# Side-chain replacements at a nanobody interface with a DUF7793 protein

A surface that mixes exposed methionine and leucine with charged and polar groups poses a double problem: a binder must cover the nonpolar side chains while leaving their polar neighbours access to water or hydrogen-bond partners. The largely helical site examined here, on a DUF7793 domain-containing protein from a Flavobacteriales bacterium, was of this kind. All structures were computed, and every effect on binding was judged from a structure prediction model's assessment of the interface, without measurement.

Target sequence: MTTELREIKTSAAILTRIRPGFLEAHYIGGAVLNTTTLAEVQKARRAVMGNAPYSLLSFIPEDVDYAMSAMNVDHLATDREEGALQAIAVVAHANMMEMILKLYFSNHPQLERIKVTPSEKEAREWLEEQMEELGQTGN

Starting nanobody (VHH) sequence: EVQLVESGGGLVQPGRSLTLSCAASGFTVSDYIMGWYRQAPGKQRELVAAIYDGSIVYADSVKGRFTISRDNAKNSIYLQMNSLRPEDTALYYCAALEYDATKAYWGQGTQVTVSS

A model of the two together, with the target as the first chain:
Amino acid sequence: MTTELREIKTSAAILTRIRPGFLEAHYIGGAVLNTTTLAEVQKARRAVMGNAPYSLLSFIPEDVDYAMSAMNVDHLATDREEGALQAIAVVAHANMMEMILKLYFSNHPQLERIKVTPSEKEAREWLEEQMEELGQTGN
Amino acid sequence: EVQLVESGGGLVQPGRSLTLSCAASGFTVSDYIMGWYRQAPGKQRELVAAIYDGSIVYADSVKGRFTISRDNAKNSIYLQMNSLRPEDTALYYCAALEYDATKAYWGQGTQVTVSS
């Protein structure tokens, strides 16, 4: 059932299982990342990936805003604690968003494998290296 | 060795002001994302304000009342806290994050208590 579901759209993001163990999240221009929208995204990640371990690539365009109230909630805690989320790369095009995300990750318990960068190329190459080390390559 | 030392906390009445200071050693503050966090009893630590390069962010709850600043000559950051409220009561931490890293260095904290 959940393995048949490859894509979910929330108010803030479109989540697509690219392959087993690899999820992309493309945030929608004009969205606001707050506790409600990020909780919707978390629920969607679980619906698409089921109970399988995975790596996540997120894209946050310049015109997405971050409500600072969301900074203080660990939106990845359940996924990380259950061992589902293994590595994350975030492509953050705006300098302010990149700064906010780095502050977010520094304030919450982290995966060992985290990358925040404005460069999609850097993010994809780094995450592929992580997935090779984790054994999450193209099945 | 990286060290961060906060000072300036204390007990104040609602509506009053305090200035917190954070003196850094072992690195140059202008090369790092510098921030103030706070943790009230029974709550998670939350970001209050941060500064890097030309960018500053504030938590919604303090915007317009608190001001973060950096003095490169003293290798320090400050938090000017105006119009203090009881809900600002917390242990305030200075934090430093190297720009291309996601790990932070933390100070020991300075207590701010806002009470009549």

Residues were numbered sequentially along each chain, without an antibody scheme. Initially, binder Ile33, Leu47, Ala50, Tyr52 and Val57 covered a nonpolar patch formed by target Met71, Met96, Met99, Ile100 and Leu103. The binder's framework made hydrogen bonds to target Asn72 and Asn107, while CDR3 lay across target Lys102. Each variant was built on, and compared with, the best design so far, termed the template.

## The CDR2 edge

Ser55Gly removed a small CDR2 side chain that rested against target Met96. The predicted effect was strongly negative, and the model could not place the binder with confidence. Glycine widens the range of accessible backbone conformations, so a loosened CDR2 turn may have mattered more than the contact itself.

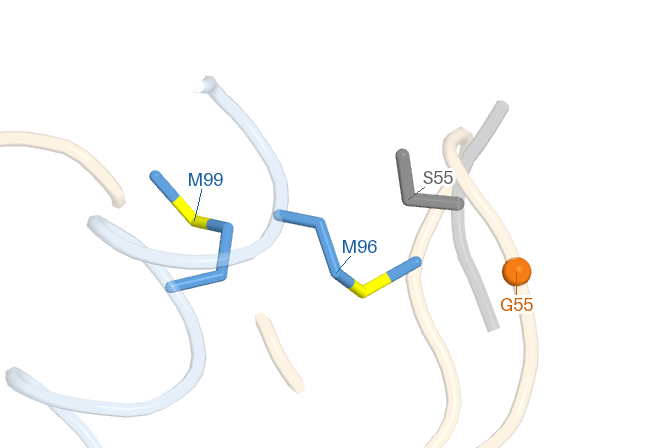
Ser55Gly, with the old side chain in gray, the new residue in orange, and target Met96 and Met99 in blue. Here and below, any dashes link polar atoms that lie close in one sampled model; only those that persist from model to model count as bonds in the text.

Ile56Leu/Ala101Gly altered two peripheral residues, which grazed target Met96 and Lys102, respectively. This variant was inferior by the score and had no reliable bound arrangement. Such marginal contacts explained little, although losing a β-branched residue and gaining a glycine could each have made a loop more mobile.

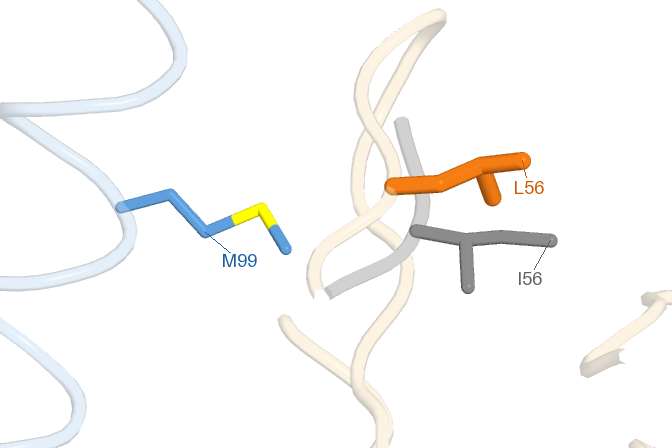
The Ile56Leu replacement, shown with target Met99.

## CDR3 and the central helix face

In Leu97Tyr/Tyr99Glu, both replacements fell within CDR3. Leu97 had lain against target Lys102 and Ser106, while Tyr99 had contacted and hydrogen-bonded to target Glu98, with its backbone bonded to target Lys102. The modelled interaction became much weaker, and no dependable pose emerged. Crowding by the new ring or repulsion from target Glu98 was conceivable, but the pair did not separate these possibilities.

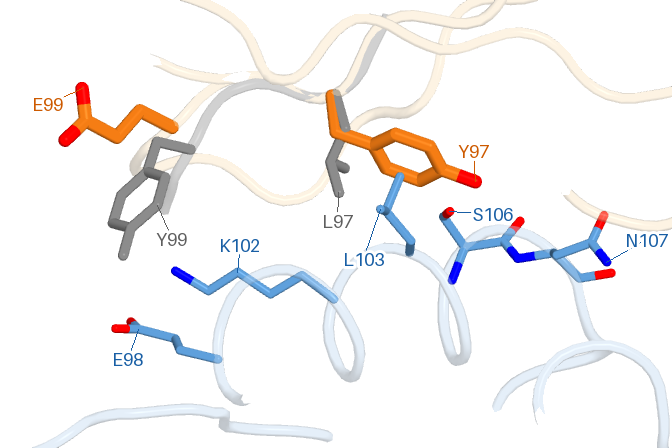
Leu97Tyr/Tyr99Glu superimposed on the template's pose, with target Glu98, Lys102, Leu103, Ser106 and Asn107.

Ala50Leu/Tyr99Lys enlarged the CDR2 alanine that touched target Leu103 and put a cation in place of the tyrosine beside target Glu98. By the model, this variant was far less likely to bind. Its placement was uncertain, so no salt bridge could be established. Leucine may have been too large for the space around the alanine's methyl group, though the lysine could also have contributed.

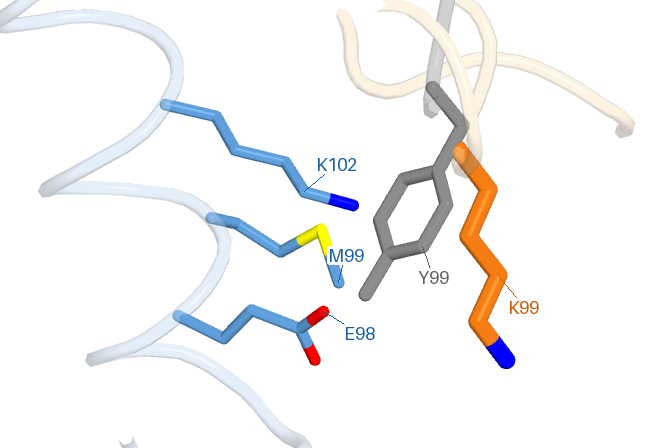
Tyr99Lys beside target Glu98, Met99 and Lys102.

The single replacement Leu97Glu introduced a carboxylate where leucine had met target Lys102 and Ser106. It was predicted to be severely deleterious, leaving no well-defined complex. A nearby lysine does not necessarily favor an acid, because much of its side chain is hydrocarbon. The leucine probably supplied nonpolar packing in a place where glutamate would be costly to strip of water.

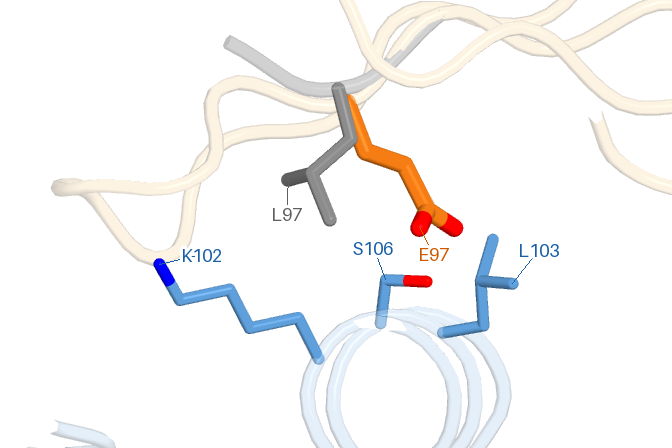
Leu97Glu overlaid on the template's pose, with target Lys102, Leu103 and Ser106.

Ile33Val/Tyr58Arg shortened the CDR1 residue seated among target Met99, Lys102 and Leu103, and replaced a CDR2 tyrosine that only brushed target Met68. The pair was markedly inferior by the score, and its contacts could not be assigned with confidence. Removing even one carbon from so central a position might have left a cavity, but the effect of the new arginine was not separable.

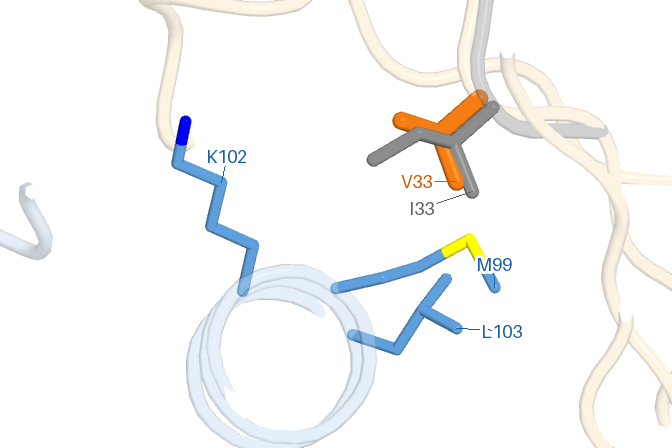
Ile33Val among target Met99, Lys102 and Leu103.

Ala101Gly/Lys103Gly removed two CDR3 side chains, of which the alanine skimmed target Lys102 and the lysine had no persistent partner. The predicted effect was negative, with no trustworthy pose. Since little direct contact was at stake, greater loop flexibility was a plausible cause. Both variants containing Ala101Gly had now fallen below the template, although neither tested it alone.

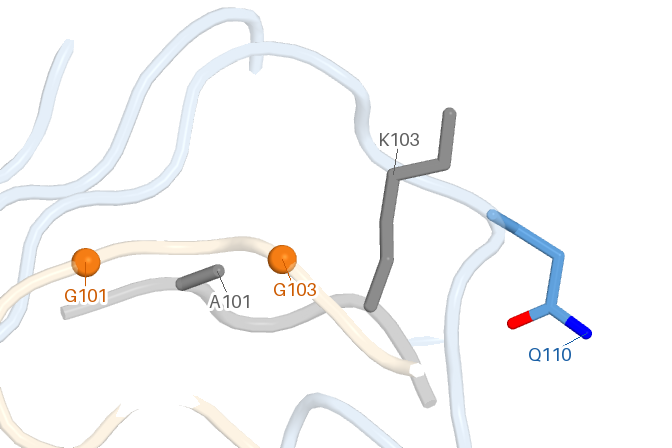
Ala101Gly/Lys103Gly, shown with target Gln110.

Ala50Arg/Tyr99Asn placed a long, charged side chain where alanine had faced target Leu103, and a short amide where tyrosine had engaged target Glu98. The modelled interaction weakened greatly, and the binder had no settled orientation. As with leucine, the result was consistent with limited room at binder position 50, again with the caveat that position 99 had also changed.

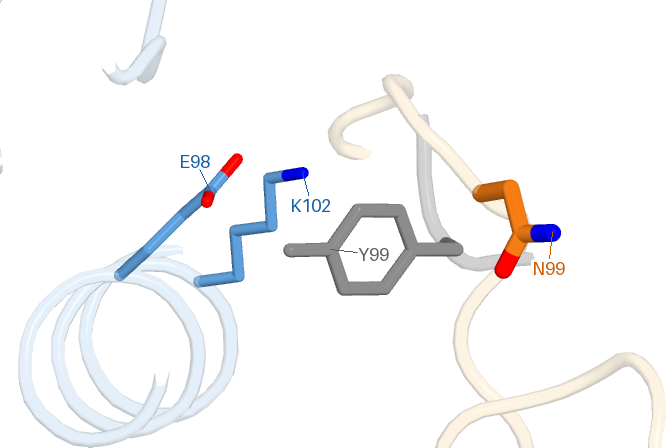
Tyr99Asn superimposed on the template's pose, with target Glu98 and Lys102.

Ile33Val/Tyr99Leu trimmed the isoleucine contacting target Met99, Lys102 and Leu103, and exchanged the tyrosine bonded to target Glu98 for an aliphatic residue. The model judged binding much less likely and offered no reliable geometry. A second large decline with Val33 suggested that the full isoleucine mattered, without excluding a cost from placing leucine beside a carboxylate.

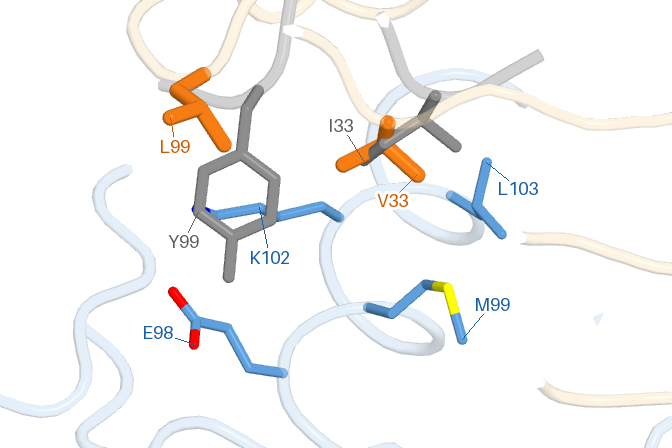
Ile33Val/Tyr99Leu with target Glu98, Met99, Lys102 and Leu103.

## The surface from target Glu98 to Ser106

Tyr52Trp/Tyr99Glu enlarged the CDR2 ring lying on target Met99 and substituted an acid for the CDR3 tyrosine that engaged target Glu98 and Lys102. The predicted effect was strongly positive, and this variant became the template. Trp52 reached both target Glu98 and Met99, while Glu99 retained only the backbone hydrogen bond to target Lys102. Elsewhere, binder Leu97 gained contact with target Leu103, and binder Ser55 ceased to lie against target Met96.

The indole may have covered surface vacated by Tyr99, and the glutamate may have suited the positive charge of target Lys102, but neither replacement could be credited alone. Tyr99 was evidently dispensable in this setting, which made Leu97Tyr the likelier liability in the earlier Leu97Tyr/Tyr99Glu variant.

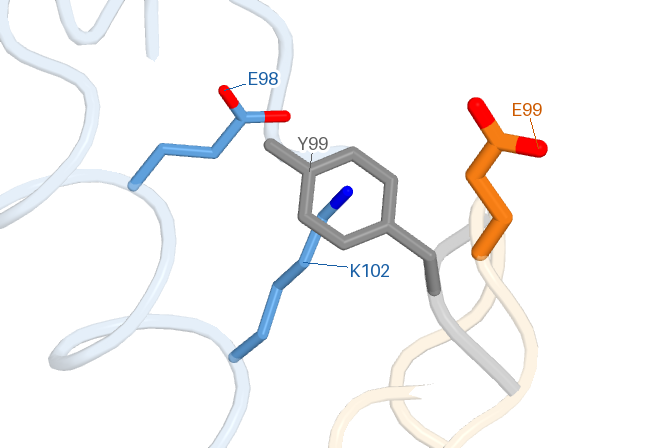
Tyr99Glu beside target Glu98 and Lys102.

On this template, Ala50Leu/Ala104Tyr enlarged two alanines, the first set against target Leu103 and the second only just reaching target Ser106. The combination was predicted to be highly deleterious, and no credible pose remained. Every variant that enlarged position 50 had declined sharply, pointing to a steric limit there, although each carried a second replacement.

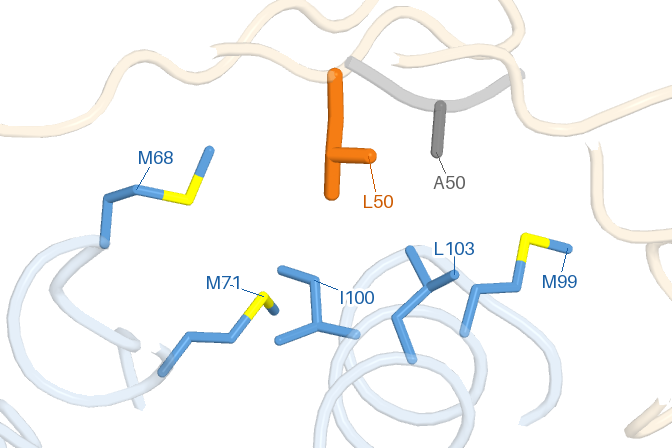
Ala50Leu with target Met68, Met71, Met99, Ile100 and Leu103.

Thr102Leu replaced the CDR3 threonine that leaned on target Phe105 with a larger, wholly nonpolar side chain. The modelled interaction became far weaker, and the binder could no longer be positioned reliably. Although leucine often pairs well with phenylalanine, this position apparently depended on threonine's compact, β-branched shape or on its hydroxyl group.

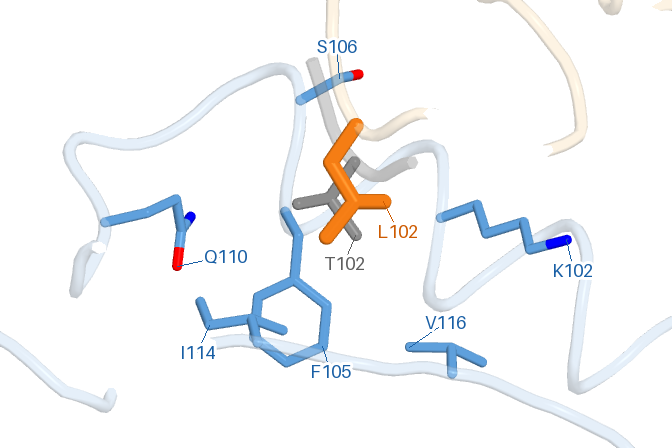
Thr102Leu with target Lys102, Phe105, Ser106, Gln110, Ile114 and Val116.

## The CDR3 rim

Ile51Val/Asp100Thr shortened a CDR2 residue in glancing contact with target Met99 and removed a CDR3 charge close to the like-charged target Glu122. By the score, it was far inferior to the template. Val51 still grazed target Met99, and Thr100 found no steady partner. Binder Val57 picked up contact with target Ile100, whereas binder Leu97 lost its contact with target Leu103. Any relief of repulsion was seemingly outweighed, perhaps by a shift in loop packing, but the local contacts did not explain so large a decline.

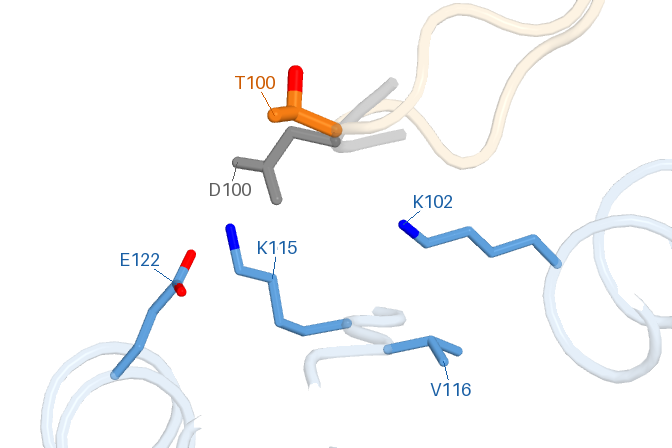
Asp100Thr with target Lys102, Lys115, Val116 and Glu122.

Ala101Ser added a hydroxyl to a CDR3 residue that had no consistent target contact in this template. The replacement was predicted to be beneficial and was carried forward. Ser101 lightly touched target Lys102, and the adjacent binder Thr102 now also lay against that lysine. The benefit may therefore have been indirect, with a small polar residue suiting the rim and adjusting the position of its neighbour.

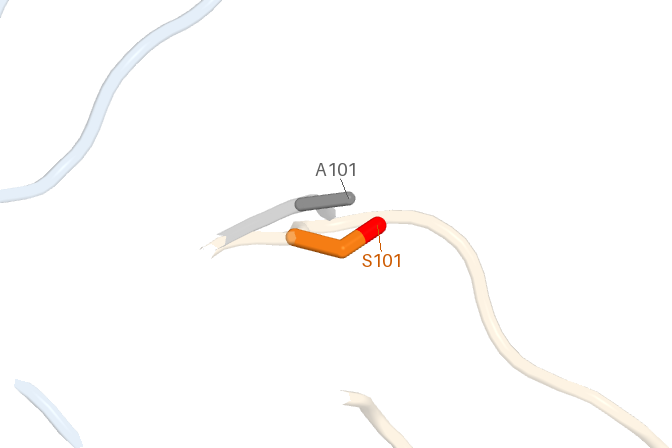
The Ala101Ser replacement, with no target residue near enough to be drawn.

Lys103Thr exchanged a long CDR3 cation, which brushed target Gln110, for a short neutral side chain. The predicted effect was neutral, and the template was retained. Thr103 made no lasting contact, suggesting that neither the lysine's charge nor its reach contributed much.

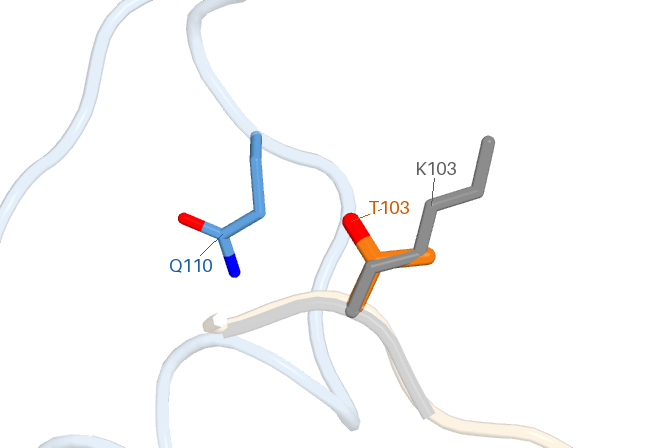
Lys103Thr near target Gln110.

## CDR2 and the target methionines

Trp52Asp substituted a small acid for the indole spanning target Glu98 and Met99. The modelled interaction was essentially unchanged, so the template kept tryptophan. Asp52 preserved the contact with target Met99 and gave up that with Glu98. A large aromatic group thus appeared unnecessary here, which cautioned against attributing the earlier gain from Tyr52Trp/Tyr99Glu simply to the size of the indole.

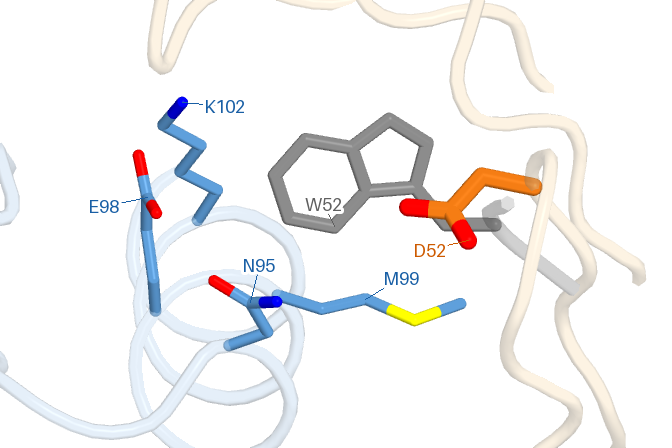
Trp52Asp with target Asn95, Glu98, Met99 and Lys102.

Trp52Asp/Lys103Ser again removed the ring from target Glu98 and Met99, and also shortened the lysine at the margin of target Gln110. By the model, this variant was about as likely to bind as the template, and it was not adopted. Asp52 again met target Met99, while Ser103 skimmed target Ser106. Both positions seemed tolerant, even when changed together.

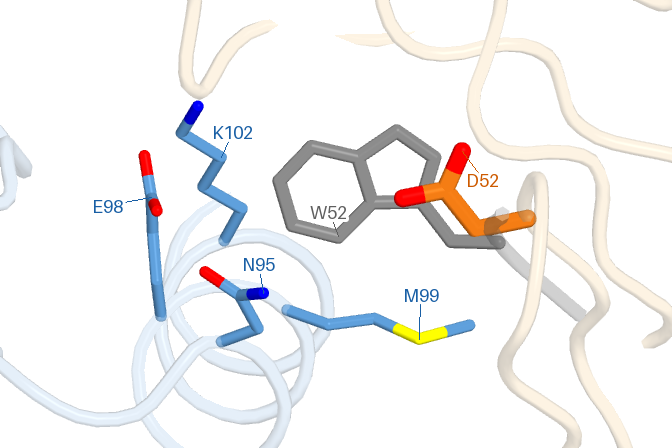
Trp52Asp in the paired variant, with target Asn95, Glu98, Met99 and Lys102.

Ile56Phe introduced an aromatic ring at a CDR2 position that scarcely reached target Met96. It was predicted to be neutral and left the template in place. Phe56 remained just as peripheral, but binder Trp52 exchanged its contact with target Glu98 for packing on target Met96 and a hydrogen bond to target Asn95. These changes may have offset one another. The tolerance of phenylalanine also argued against a need for β-branching here, and made Ala101Gly the more probable cause of the decline in Ile56Leu/Ala101Gly.

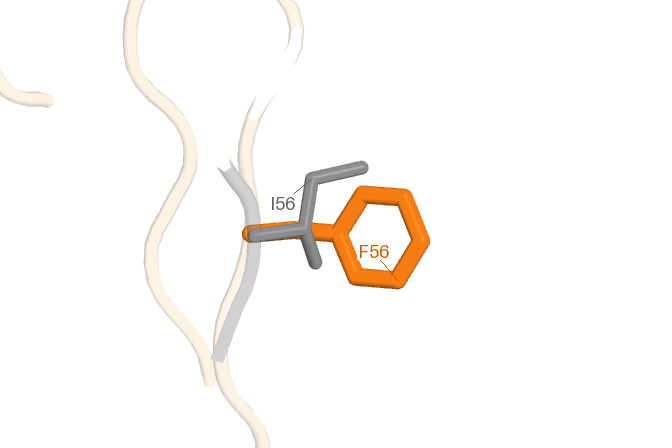
The Ile56Phe replacement, with no target residue within drawing range.

## The interface as a whole

The best design was Tyr52Trp/Tyr99Glu/Ala101Ser. It was far superior to the starting nanobody by the score, although its interface was predicted with only moderate confidence.

Final sequence: EVQLVESGGGLVQPGRSLTLSCAASGFTVSDYIMGWYRQAPGKQRELVAAIWDGSIVYADSVKGRFTISRDNAKNSIYLQMNSLRPEDTALYYCAALEEDSTKAYWGQGTQVTVSS

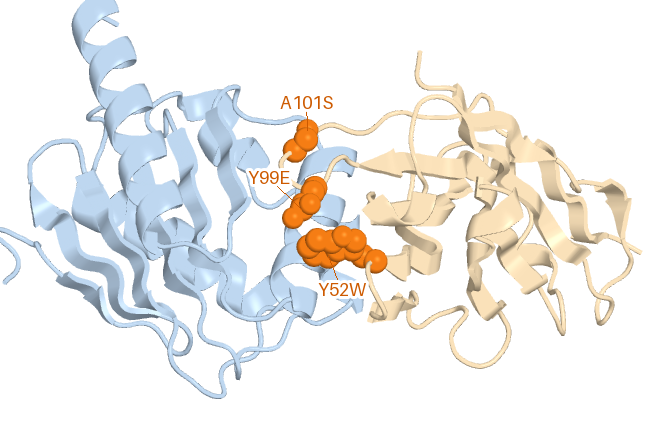
The final complex, with the target in pale blue, the binder in pale orange, and the side chains introduced by Tyr52Trp/Tyr99Glu/Ala101Ser as orange spheres.

The framework supplied a substantial part of the modelled interface. Binder Tyr37 hydrogen-bonded to target Ser106 and the backbone of target Leu103, binder Arg45 to target Asn107, and binder Glu46 to target Asn72. Binder Leu47 covered target Met71 and Leu103, while Val57 in CDR2 covered target Met96 and Ile100. None of these positions was varied, so their importance was inferred from contacts alone.

At the centre, the predictions favored closely fitted aliphatic side chains against target Met99, Lys102 and Leu103: isoleucine at binder position 33, alanine at 50 and leucine at 97, with the evidence for the first two coming only from paired replacements. In CDR3 they favored serine at 101 and threonine at 102, which lay against target Lys102 and Phe105 and formed a backbone hydrogen bond with target Ser106. Glutamate at 99, bonded through its backbone to target Lys102, was favored when introduced with Trp52, although aspartate later served about as well at 52. Binder position 56 accepted phenylalanine, and 103 accepted small polar residues.

The predictions argued against glycine in the CDR2 and CDR3 loops, bulk at binder position 50, an acid or probably an aromatic ring at 97, leucine at 102, and the combined replacement of Ile51 and Asp100. Overall, they favored preserving the snug nonpolar centre and placing new polar groups at its margins.